Target, a bacterial SprT-like domain-containing protein: MQVRMLGKRWRLRFVLNLGANRGDCDAPDRRAKEIRVAAGLRGEERLEVLIHELVHAAGWHIDESFVERFAADAARVLWRLGYRDARRSAKERR

Starting antibody Fv: VH: EVQLVESGGGLVQPGGSLRLSCAASGYTSSIDYTHWVRQAPGKGLEWVARVFPFNGDTSYNQKFKGRFTLSVDNSKNTAYLQMNSLRAEDTAVYYCARRGLTWWGQGTLVTVSS VL: DIQMTQSPSSLSASVGDRVTITCRSSQSLQSRFGYNLLHWYQQKPGKAPKLLIYTANRLESGVPSRFSGSGSGTDFTLTISSLQPEDFATYFCSQSLSTPYTFGQGTKVEIK

Folding the sequences together gives this model.
């Protein structure tokens, strides 16, 4: 899936094998940039990890404390409002 | 170009006080922590504290809590380190840093001596 | 607090040598997202530290490719593949997993 972060193009992938990582984001100065999220994540945690990696794609050297707090809070708000991944969301809405 | 400039260092007696400033230019962010890190002469690096400009939240190395206080003036893009009850062991170069300790100032020397 | 231990404390090397510095933390530096929040800095006398490697293995912009980082969890390595005259400095590891942020005691790389 192609996505845009602050005018720069990224490939977003959900991958089955990410080792110990729940998410991974290439350095922003790479030519072919990829955002990776573990495919086994579900619910609010999946949303949190996605947001966490999107923030790294936008500003890598932002303090990790900020990124973690923002991703957790944003995921919680969006989840409580009912936002879901459309490709998975029919089962999760139930 | 981004620059961080520390100031306010100097010679002070034990028990005295100093206020250090960290002025940033070429960059403004309310979501980017300002950190203070010190280095005693010939020694390693020691993290002192950080402040979050958006809401003023602070975290201190417990070693300094009660003696050192951080604040911000967002209108001047400046963070302050108020140091009280200074001791000889507080003698160090004090650096400010931003972007997760990626950008560093040149440091300001604090000497605590009789 | 997370203790950071570097080895060796100093070393002597010649231009062109491969240099390896290790850093061990008292607990895992892997965040709940899987990033290893371990960073490497270079410091020359009278200067502020300069970031070389962030999150264990990512090269900071403008840093020569002879620098590389590896490791995970509690054991990390900085490697200089071919030492250059400008690389004689002190190197520090640091962690940003939890406050207080902590640094290794440093490794001084000297000319032989």
């Amino acid at each position: 899936m192609q996505v845009r972060m602050l005018g720069k193009r990224w490939r977003l992938r959900f991958v089955l094998n990410l080792g110990a990582n729940r998410g991974d984001c290439d350095a922003p100065d790479r030519r072919a940039k990829e955002i990776r999220v573990a495919a086994g994540l579900r619910g609010e945690e999946r949303l949190e990890v996605l947001i966490h990696e999107l923030v790294h794609a936008a500003g890598w050297h932002i303090d990790e404390s900020f990124v973690e707090r923002f991703a957790a809070d944003a995921a919680r708000v969006l989840w409580r409002l009912g936002y879901r991944d459309a490709r998975r969301s029919a089962k999760e809405r139930r | 170009e981004v620059q961080l400039v520390e100031s306010g260092g100097g010679l002070v007696q034990p028990g005295g006080s100093l206020r250090l400033s960290c002025a940033a230019s070429g960059y403004t962010s309310s979501i980017d922590y300002t950190h203070w890190v010190r280095q005693a002469p010939g020694k390693g690096l020691e993290w002192v504290a950080r402040v979050f400009p958006f809401n003023g939240d602070t975290s201190y190395n417990q070693k300094f809590k009660g003696r050192f206080t951080l604040s911000v003036d967002n209108s001047k893009n400046t963070a302050y380190l108020q140091m009280n009850s200074l001791r000889a062991e507080d003698t160090a170069v004090y650096y400010c840093a931003r972007r997760g300790l990626t950008w560093w100032g040149q440091g300001t020397l604090v000497t605590v001596s009789s | 607090d997370i203790q950071m231990t570097q080895s060796p404390s100093s070393l002597s090397a010649s231009v062109g040598d491969r240099v390896t510095i290790t850093c061990r933390s008292s607990q895992s530096l892997q965040s709940r997202f899987g990033y290893n929040l371990l960073h490497w800095y270079q410091q020359k006398p009278g200067k502020a530290p300069k970031l070389l490697i962030y999150t264990a293995n990512r090269l900071e912009s403008g840093v020569p490719s002879r620098f590389s980082g590896s490791g995970s969890g509690t054991d990390f390595t900085l490697t200089i593949s071919s030492l250059q005259p400008e690389d004689f400095a002190t190197y520090f590891c640091s962690q940003s997993l939890s406050t207080p942020y902590t640094f290794g005691q440093g490794t001084k790389v000297e000319i032989k």

The site includes a target loop running from Gly59 to Asp63, helical residues such as Glu48, His52, Glu53, Glu64 and Glu68, and the stretch from Ala20 to Cys25. Binder residues are marked VH or VL, unmarked residues belong to the target, and numbering is sequential along each chain. Every structure and every verdict on binding here comes from computation rather than experiment. Each mutant is compared with the parent, meaning the best design so far.

## Mutant 1

Can you tell whether VL R32D/Y54N improves affinity for the target?

Result: No, predicted affinity drops sharply. In the parent, VL Arg32 forms a salt bridge with Glu48, and framework residue VL Tyr54 rests against Trp60 and His61. The mutant cannot be placed reliably. Charge reversal and the lost ring are both plausible causes, and neither swap is kept.

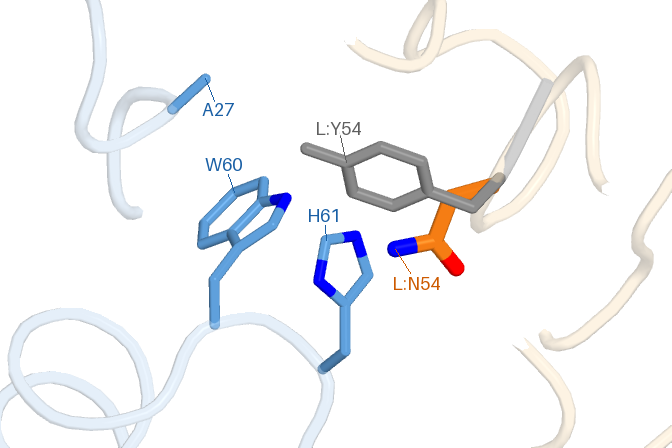
VL Y54N near Trp60 and His61, with the old side chain gray, the new one orange and target residues blue. Here and below, any dashes link polar atoms that lie close in one sampled model; only those that persist from model to model count as bonds in the text.

## Mutant 2

For VL F33L/R58N, which way does binding move, if at all?

Result: Downward: modelled binding deteriorates greatly. VL Phe33 in CDR-L1 nestles among Glu48, Val49, His52 and Glu68, while VL Arg58 in CDR-L2 pairs with Asp24, hydrogen-bonds to the Cys25 backbone and leans on Trp60. With ring and charge both gone, no dependable complex emerges. The parent stays.

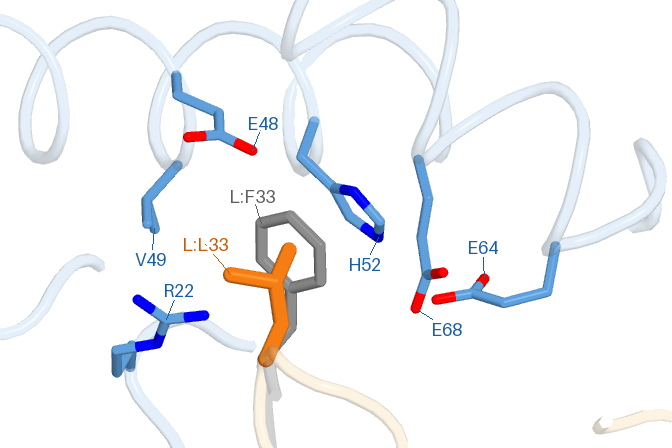
VL F33L among Glu48, Val49, His52 and Glu68.

## Mutant 3

Would you expect VL F33K/G34L to help the binder engage the target?

Result: No, it is predicted to hinder engagement severely. Lysine replaces the well-packed VL Phe33 ring, and leucine adds bulk where VL Gly34 only grazes Ala20 and Asn21. Either might unsettle CDR-L1, but the mutant's placement is too uncertain to say which. Both are dropped.

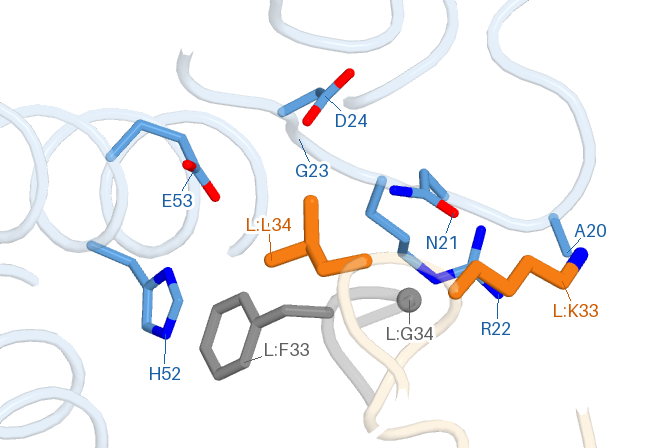
VL F33K/G34L laid onto the parent's pose, near Ala20, Asn21, Arg22 and His52.

## Mutant 4

Does VL Y35L/Y101F represent an improvement in binding?

Result: No, a large predicted regression, with no trustworthy arrangement on the target. VL Tyr35 lies against His52, Glu53, His56 and Trp60 and hydrogen-bonds to Glu53 and the Cys25 backbone, whereas VL Tyr101 merely brushes Asp63 and Ser65. Losing VL Tyr35 looks costlier, though the pair cannot prove it. The parent stays.

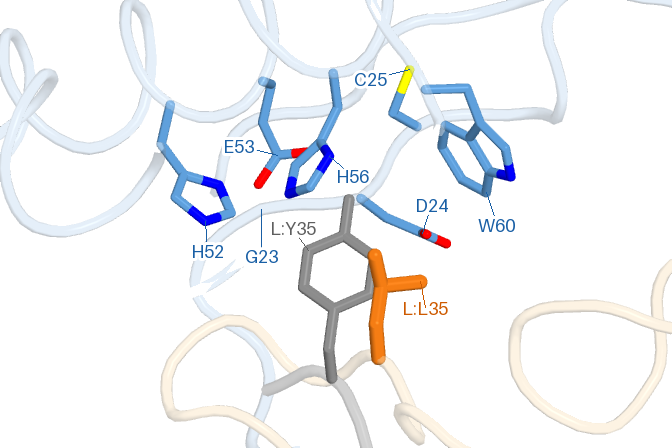
VL Y35L beside Cys25, His52, Glu53, His56 and Trp60.

## Mutant 5

Does VH Y33K do anything to binding at all?

Result: Yes, it greatly weakens computed binding and is discarded. VH Tyr33 in CDR-H1 sits against Asp63. Lysine might seem a natural partner for that acid, yet the mutant finds no convincing fit, suggesting that the ring's shape matters more here than an opposite charge.

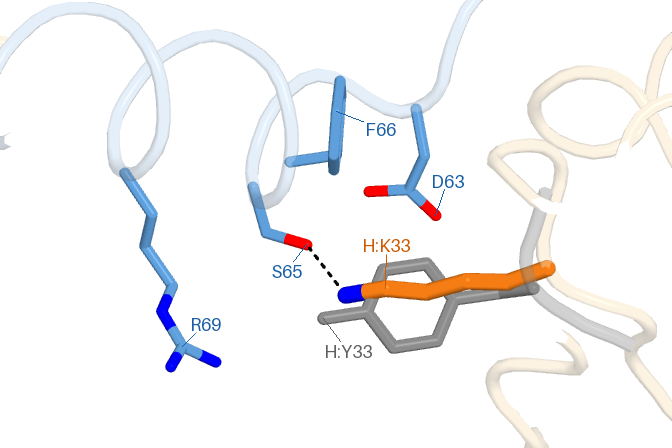
VH Y33K near Asp63, Ser65, Phe66 and Arg69.

## Mutant 6

Could VH G100Q cost the binder some of its grip?

Result: No, the predicted grip stays about as before. VH Gly100 in CDR-H3 bonds to Asp63 through its backbone. Glutamine instead rests on Asp63, makes a backbone-to-backbone hydrogen bond with His61 and bonds to the Glu64 backbone. The trade appears even, and glycine remains.

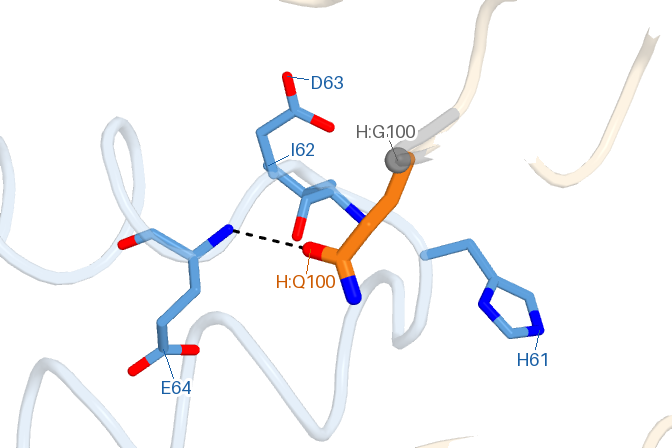
VH G100Q alongside His61, Ile62, Asp63 and Glu64.

## Mutant 7

Can you say whether VL Y35D/R58I improves affinity?

Result: No, predicted affinity falls steeply, and the binding mode is unresolved. Aspartate would put an acid near Glu53 in place of the VL Tyr35 ring, and isoleucine cannot reproduce the VL Arg58 salt bridge to Asp24. Both may contribute, and neither is retained.

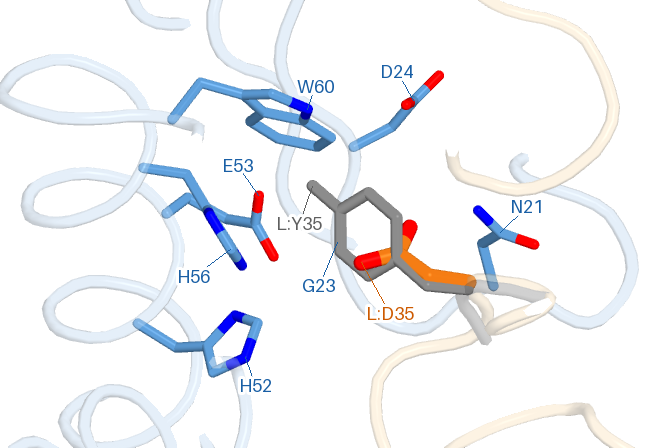
VL Y35D laid onto the parent's pose, near His52, Glu53, His56 and Trp60.

## Mutant 8

For VH R99G/VL S61T, what is the direction of any change in binding?

Result: Essentially no change is predicted. Glycine gives up most of the VH Arg99 contact with His61, but VH Trp103 now meets that histidine, and VL Thr61 turns a glancing contact with Asp29 into a hydrogen bond. Losses elsewhere, including the VH Gly100 bond to Asp63, may offset these gains. The parent stays.

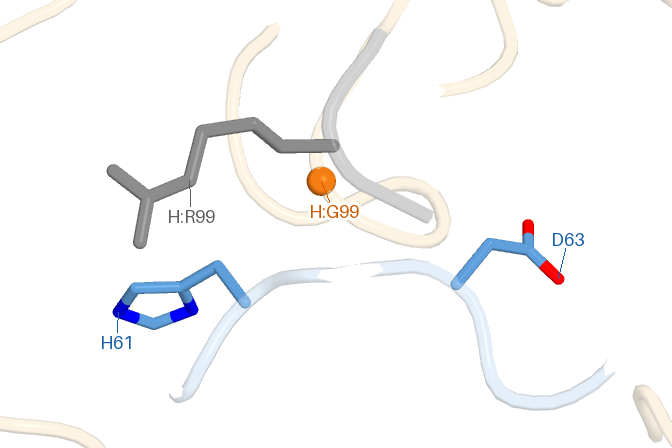
VH R99G near His61 and Asp63.

## Mutant 9

Would you expect VL Y54L to help engagement?

Result: No, modelled engagement seems unaffected. Leucine keeps the tyrosine's contact with Trp60 and loses the one with His61, while VL Tyr35 and VL Thr55 also let go of Trp60. A smaller hydrophobic side chain apparently suffices here, but the swap is not carried forward.

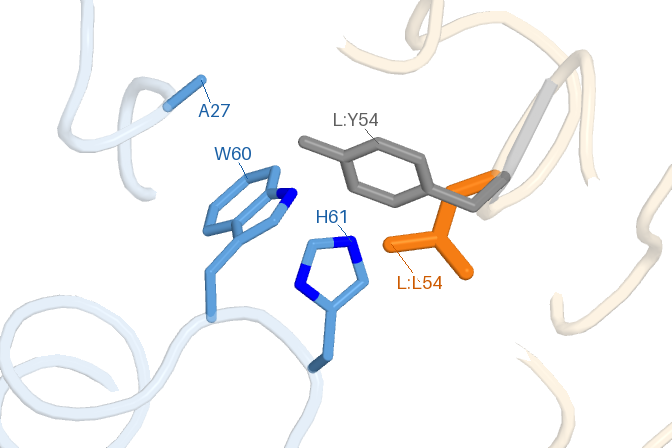
VL Y54L beside Ala27, Trp60 and His61.

## Mutant 10

Is VL F33Y/R58F an improvement in binding?

Result: No, a large computed regression, so the parent stays. The hydroxyl added at VL position 33 may crowd the space by Glu48, Val49 and His52, and phenylalanine at VL position 58 has no charge to offer Asp24. With no credible structure for the mutant, both explanations remain guesses.

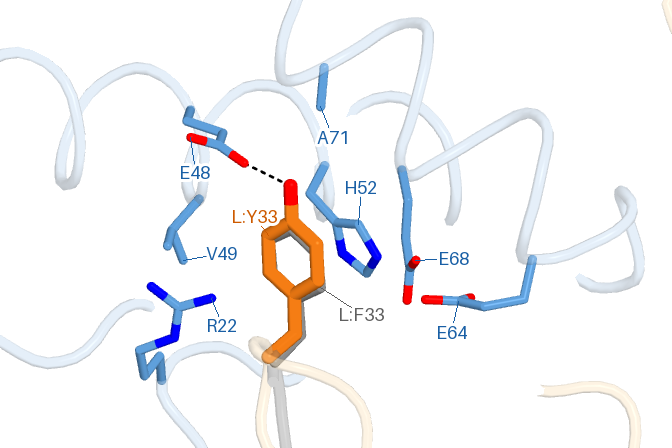
VL F33Y among Glu48, Val49, His52 and Glu68.

## Mutant 11

Does VH D32Y/G100S affect binding at all?

Result: Yes, it strengthens predicted binding. VH Asp32 sits close to the like-charged Asp63, whereas tyrosine removes that charge and settles against Ile62. VH Ser100 replaces glycine's bond to Asp63 with hydrogen bonds to the backbones of His61 and Asp63. Less repulsion and a closer fit to the loop may both help, and the pair enters the parent together.

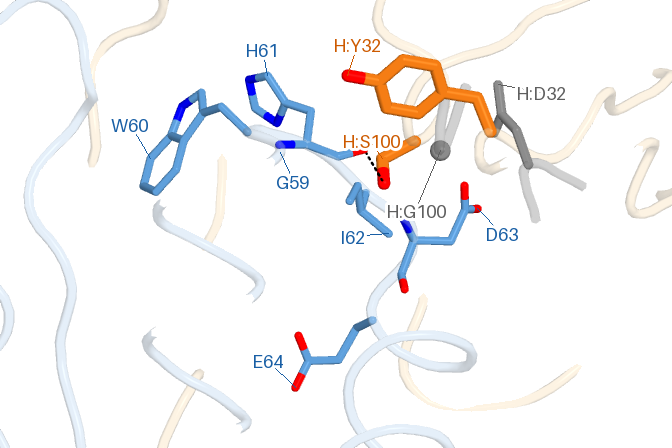
VH D32Y/G100S along Trp60, His61, Ile62 and Asp63.

## Mutant 12

Could VH R99G/VL S31N cost the binder some grip?

Result: No, the modelled grip tightens. VL Ser31 scarcely reaches Glu64 and Glu68, but the longer asparagine hydrogen-bonds to both. Removing VH Arg99 sacrifices its bond to the Trp60 backbone and its packing on His61, where VH Trp103 steps in. Salt bridges also appear from VH Arg50 to Asp63 and from VL Arg32 to Glu68. Neither swap is tested alone, so the credit stays with the pair, and both join the parent.

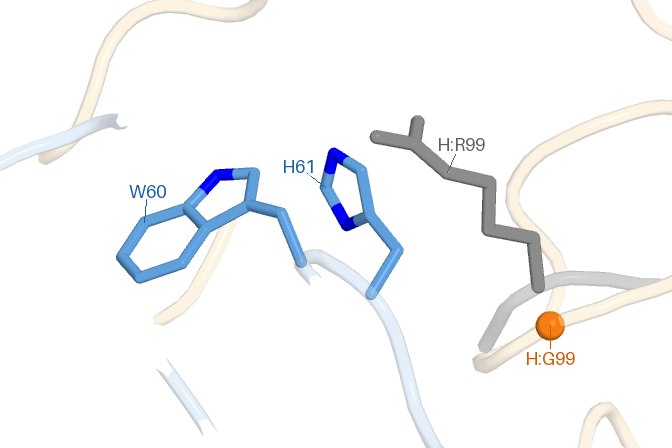
VH R99G beside Trp60 and His61.

## Mutant 13

Can you tell whether VL R58L improves affinity?

Result: No, predicted affinity drops sharply. Leucine still touches Trp60 but loses the salt bridge to Asp24 and the hydrogen bond to the Cys25 backbone. This lone swap suggests that hydrophobic contact cannot replace the polar interactions of arginine, which stays.

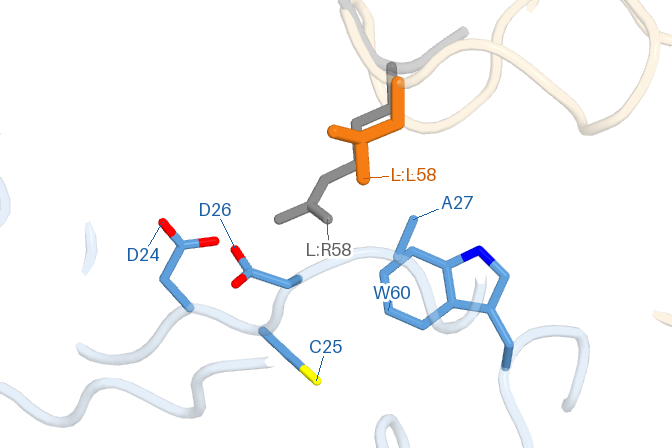
VL R58L near Asp24, Cys25 and Trp60.

## Mutant 14

For VL F33R, which way does binding shift, if it does?

Result: Downward: computed binding deteriorates greatly, and no reliable placement is found. Although Glu48 and Glu68 flank VL Phe33, a positive charge does not compensate for the ring, probably because this spot, which includes Val49 and His52, needs flat, nonpolar packing. The parent stays.

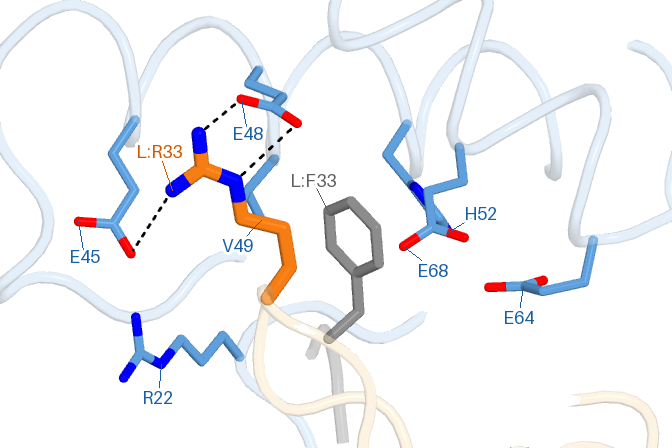
VL F33R among Glu48, Val49, His52 and Glu68.

## Mutant 15

Would you expect VL S96E to help the binder engage?

Result: Yes, it is predicted to help, and this becomes the parent. VL Ser96 in CDR-L3 has no consistent target contact, while glutamate reaches the Glu64 backbone with a hydrogen bond. VH His35 and the VH Tyr33 backbone also gain bonds to Asp63. These seem to outweigh placing another acid near Asp63 and losing that residue's salt bridge with VH Arg50.

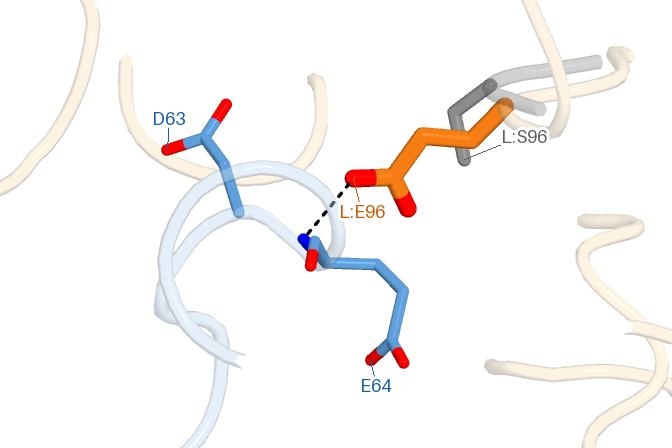
VL S96E next to Asp63 and Glu64.

## Mutant 16

Does VH S100G/VL G34S represent an improvement?

Result: No, a predicted regression. Glycine trades the VH Ser100 bonds to the His61 backbone for a bond to Asp63, and VL Glu96 loses its hold on Glu64. VL Ser34 gains a bond to the Ala20 backbone, but could also strain a loop suited to glycine. Either swap may be responsible, and neither is kept.

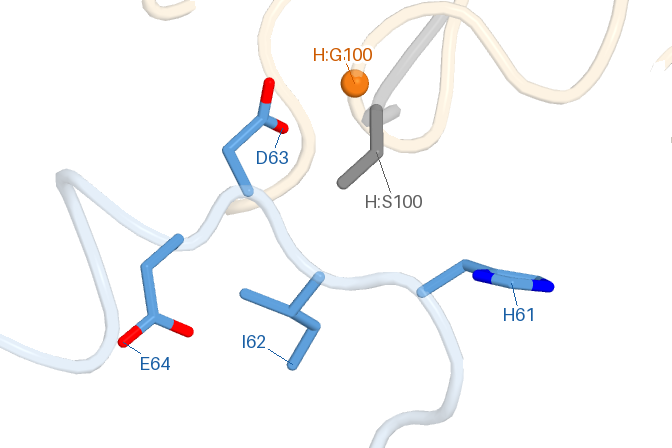
VH S100G alongside His61, Ile62, Asp63 and Glu64.

## Mutant 17

Does VH I31P/VL G34E do anything to binding?

Result: Yes, it greatly weakens predicted binding, so the parent stays. VH Pro31 keeps isoleucine's contact with Ile62 and adds Phe66, while VL Glu34 meets Ala20 and forms a salt bridge with Arg22. These gains do not explain the result. VL Phe33 does lose its backbone bond with Arg22, hinting at a distorted CDR-L1.

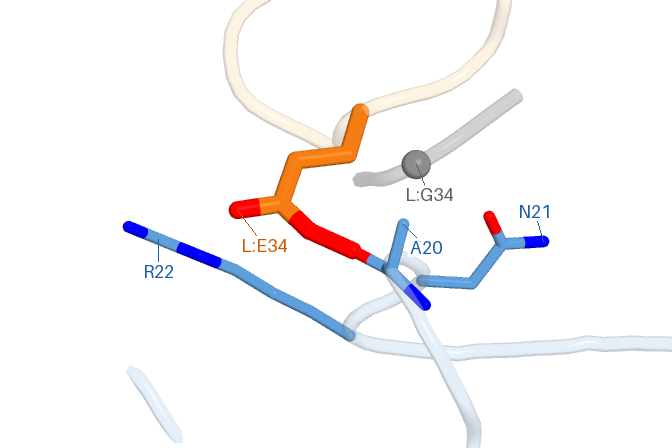
VL G34E near Ala20, Asn21 and Arg22.

## The best design and its lessons

The best design overall is mutant 15: VH: EVQLVESGGGLVQPGGSLRLSCAASGYTSSIYYTHWVRQAPGKGLEWVARVFPFNGDTSYNQKFKGRFTLSVDNSKNTAYLQMNSLRAEDTAVYYCARGSLTWWGQGTLVTVSS VL: DIQMTQSPSSLSASVGDRVTITCRSSQSLQNRFGYNLLHWYQQKPGKAPKLLIYTANRLESGVPSRFSGSGSGTDFTLTISSLQPEDFATYFCSQELSTPYTFGQGTKVEIK

It carries VH D32Y/R99G/G100S and VL S31N/S96E. Its interface is modelled with confidence, and it is predicted to bind far better than the starting Fv.

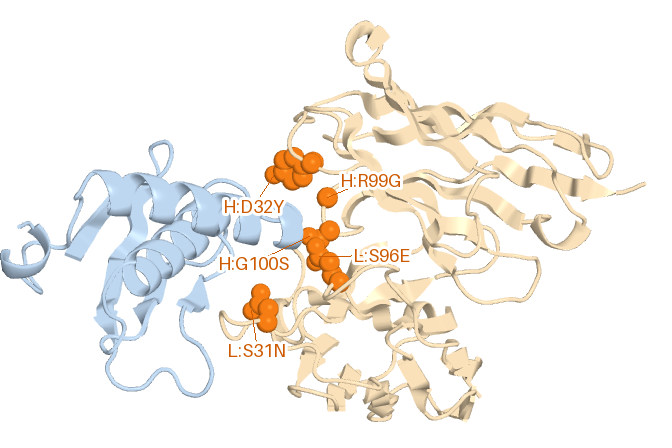
The final complex, with the target pale blue, the binder pale orange and side chains that differ from the start as orange spheres.

The predictions favor keeping a VL core: the Phe33 ring against the target's helical face, Arg58 paired with target Asp24, and probably Tyr35 bonded to target Glu53, although that tyrosine is changed only in pairs. Around this core, the best model has a hydrogen-bonding amide at VL 31, arginine at VL 32, glycine at VL 34 and a glutamate at VL 96 that reaches the Glu64 backbone. VL 54 accepts either tyrosine or leucine.

Along the target's loop from Gly59 to Asp63, the predictions favor tyrosine at VH 33. They also favor, as parts of paired swaps, tyrosine over an acid at VH 32, glycine at VH 99 and a serine at VH 100 that bonds to the His61 backbone.

They argue against exchanging a packed ring for a positive charge just because acids lie nearby, stripping the charge from VL Arg58 and, less certainly, enlarging VL Gly34. What this target appears to want is a binder that leaves those anchors intact and adds hydrogen bonds and packing around them.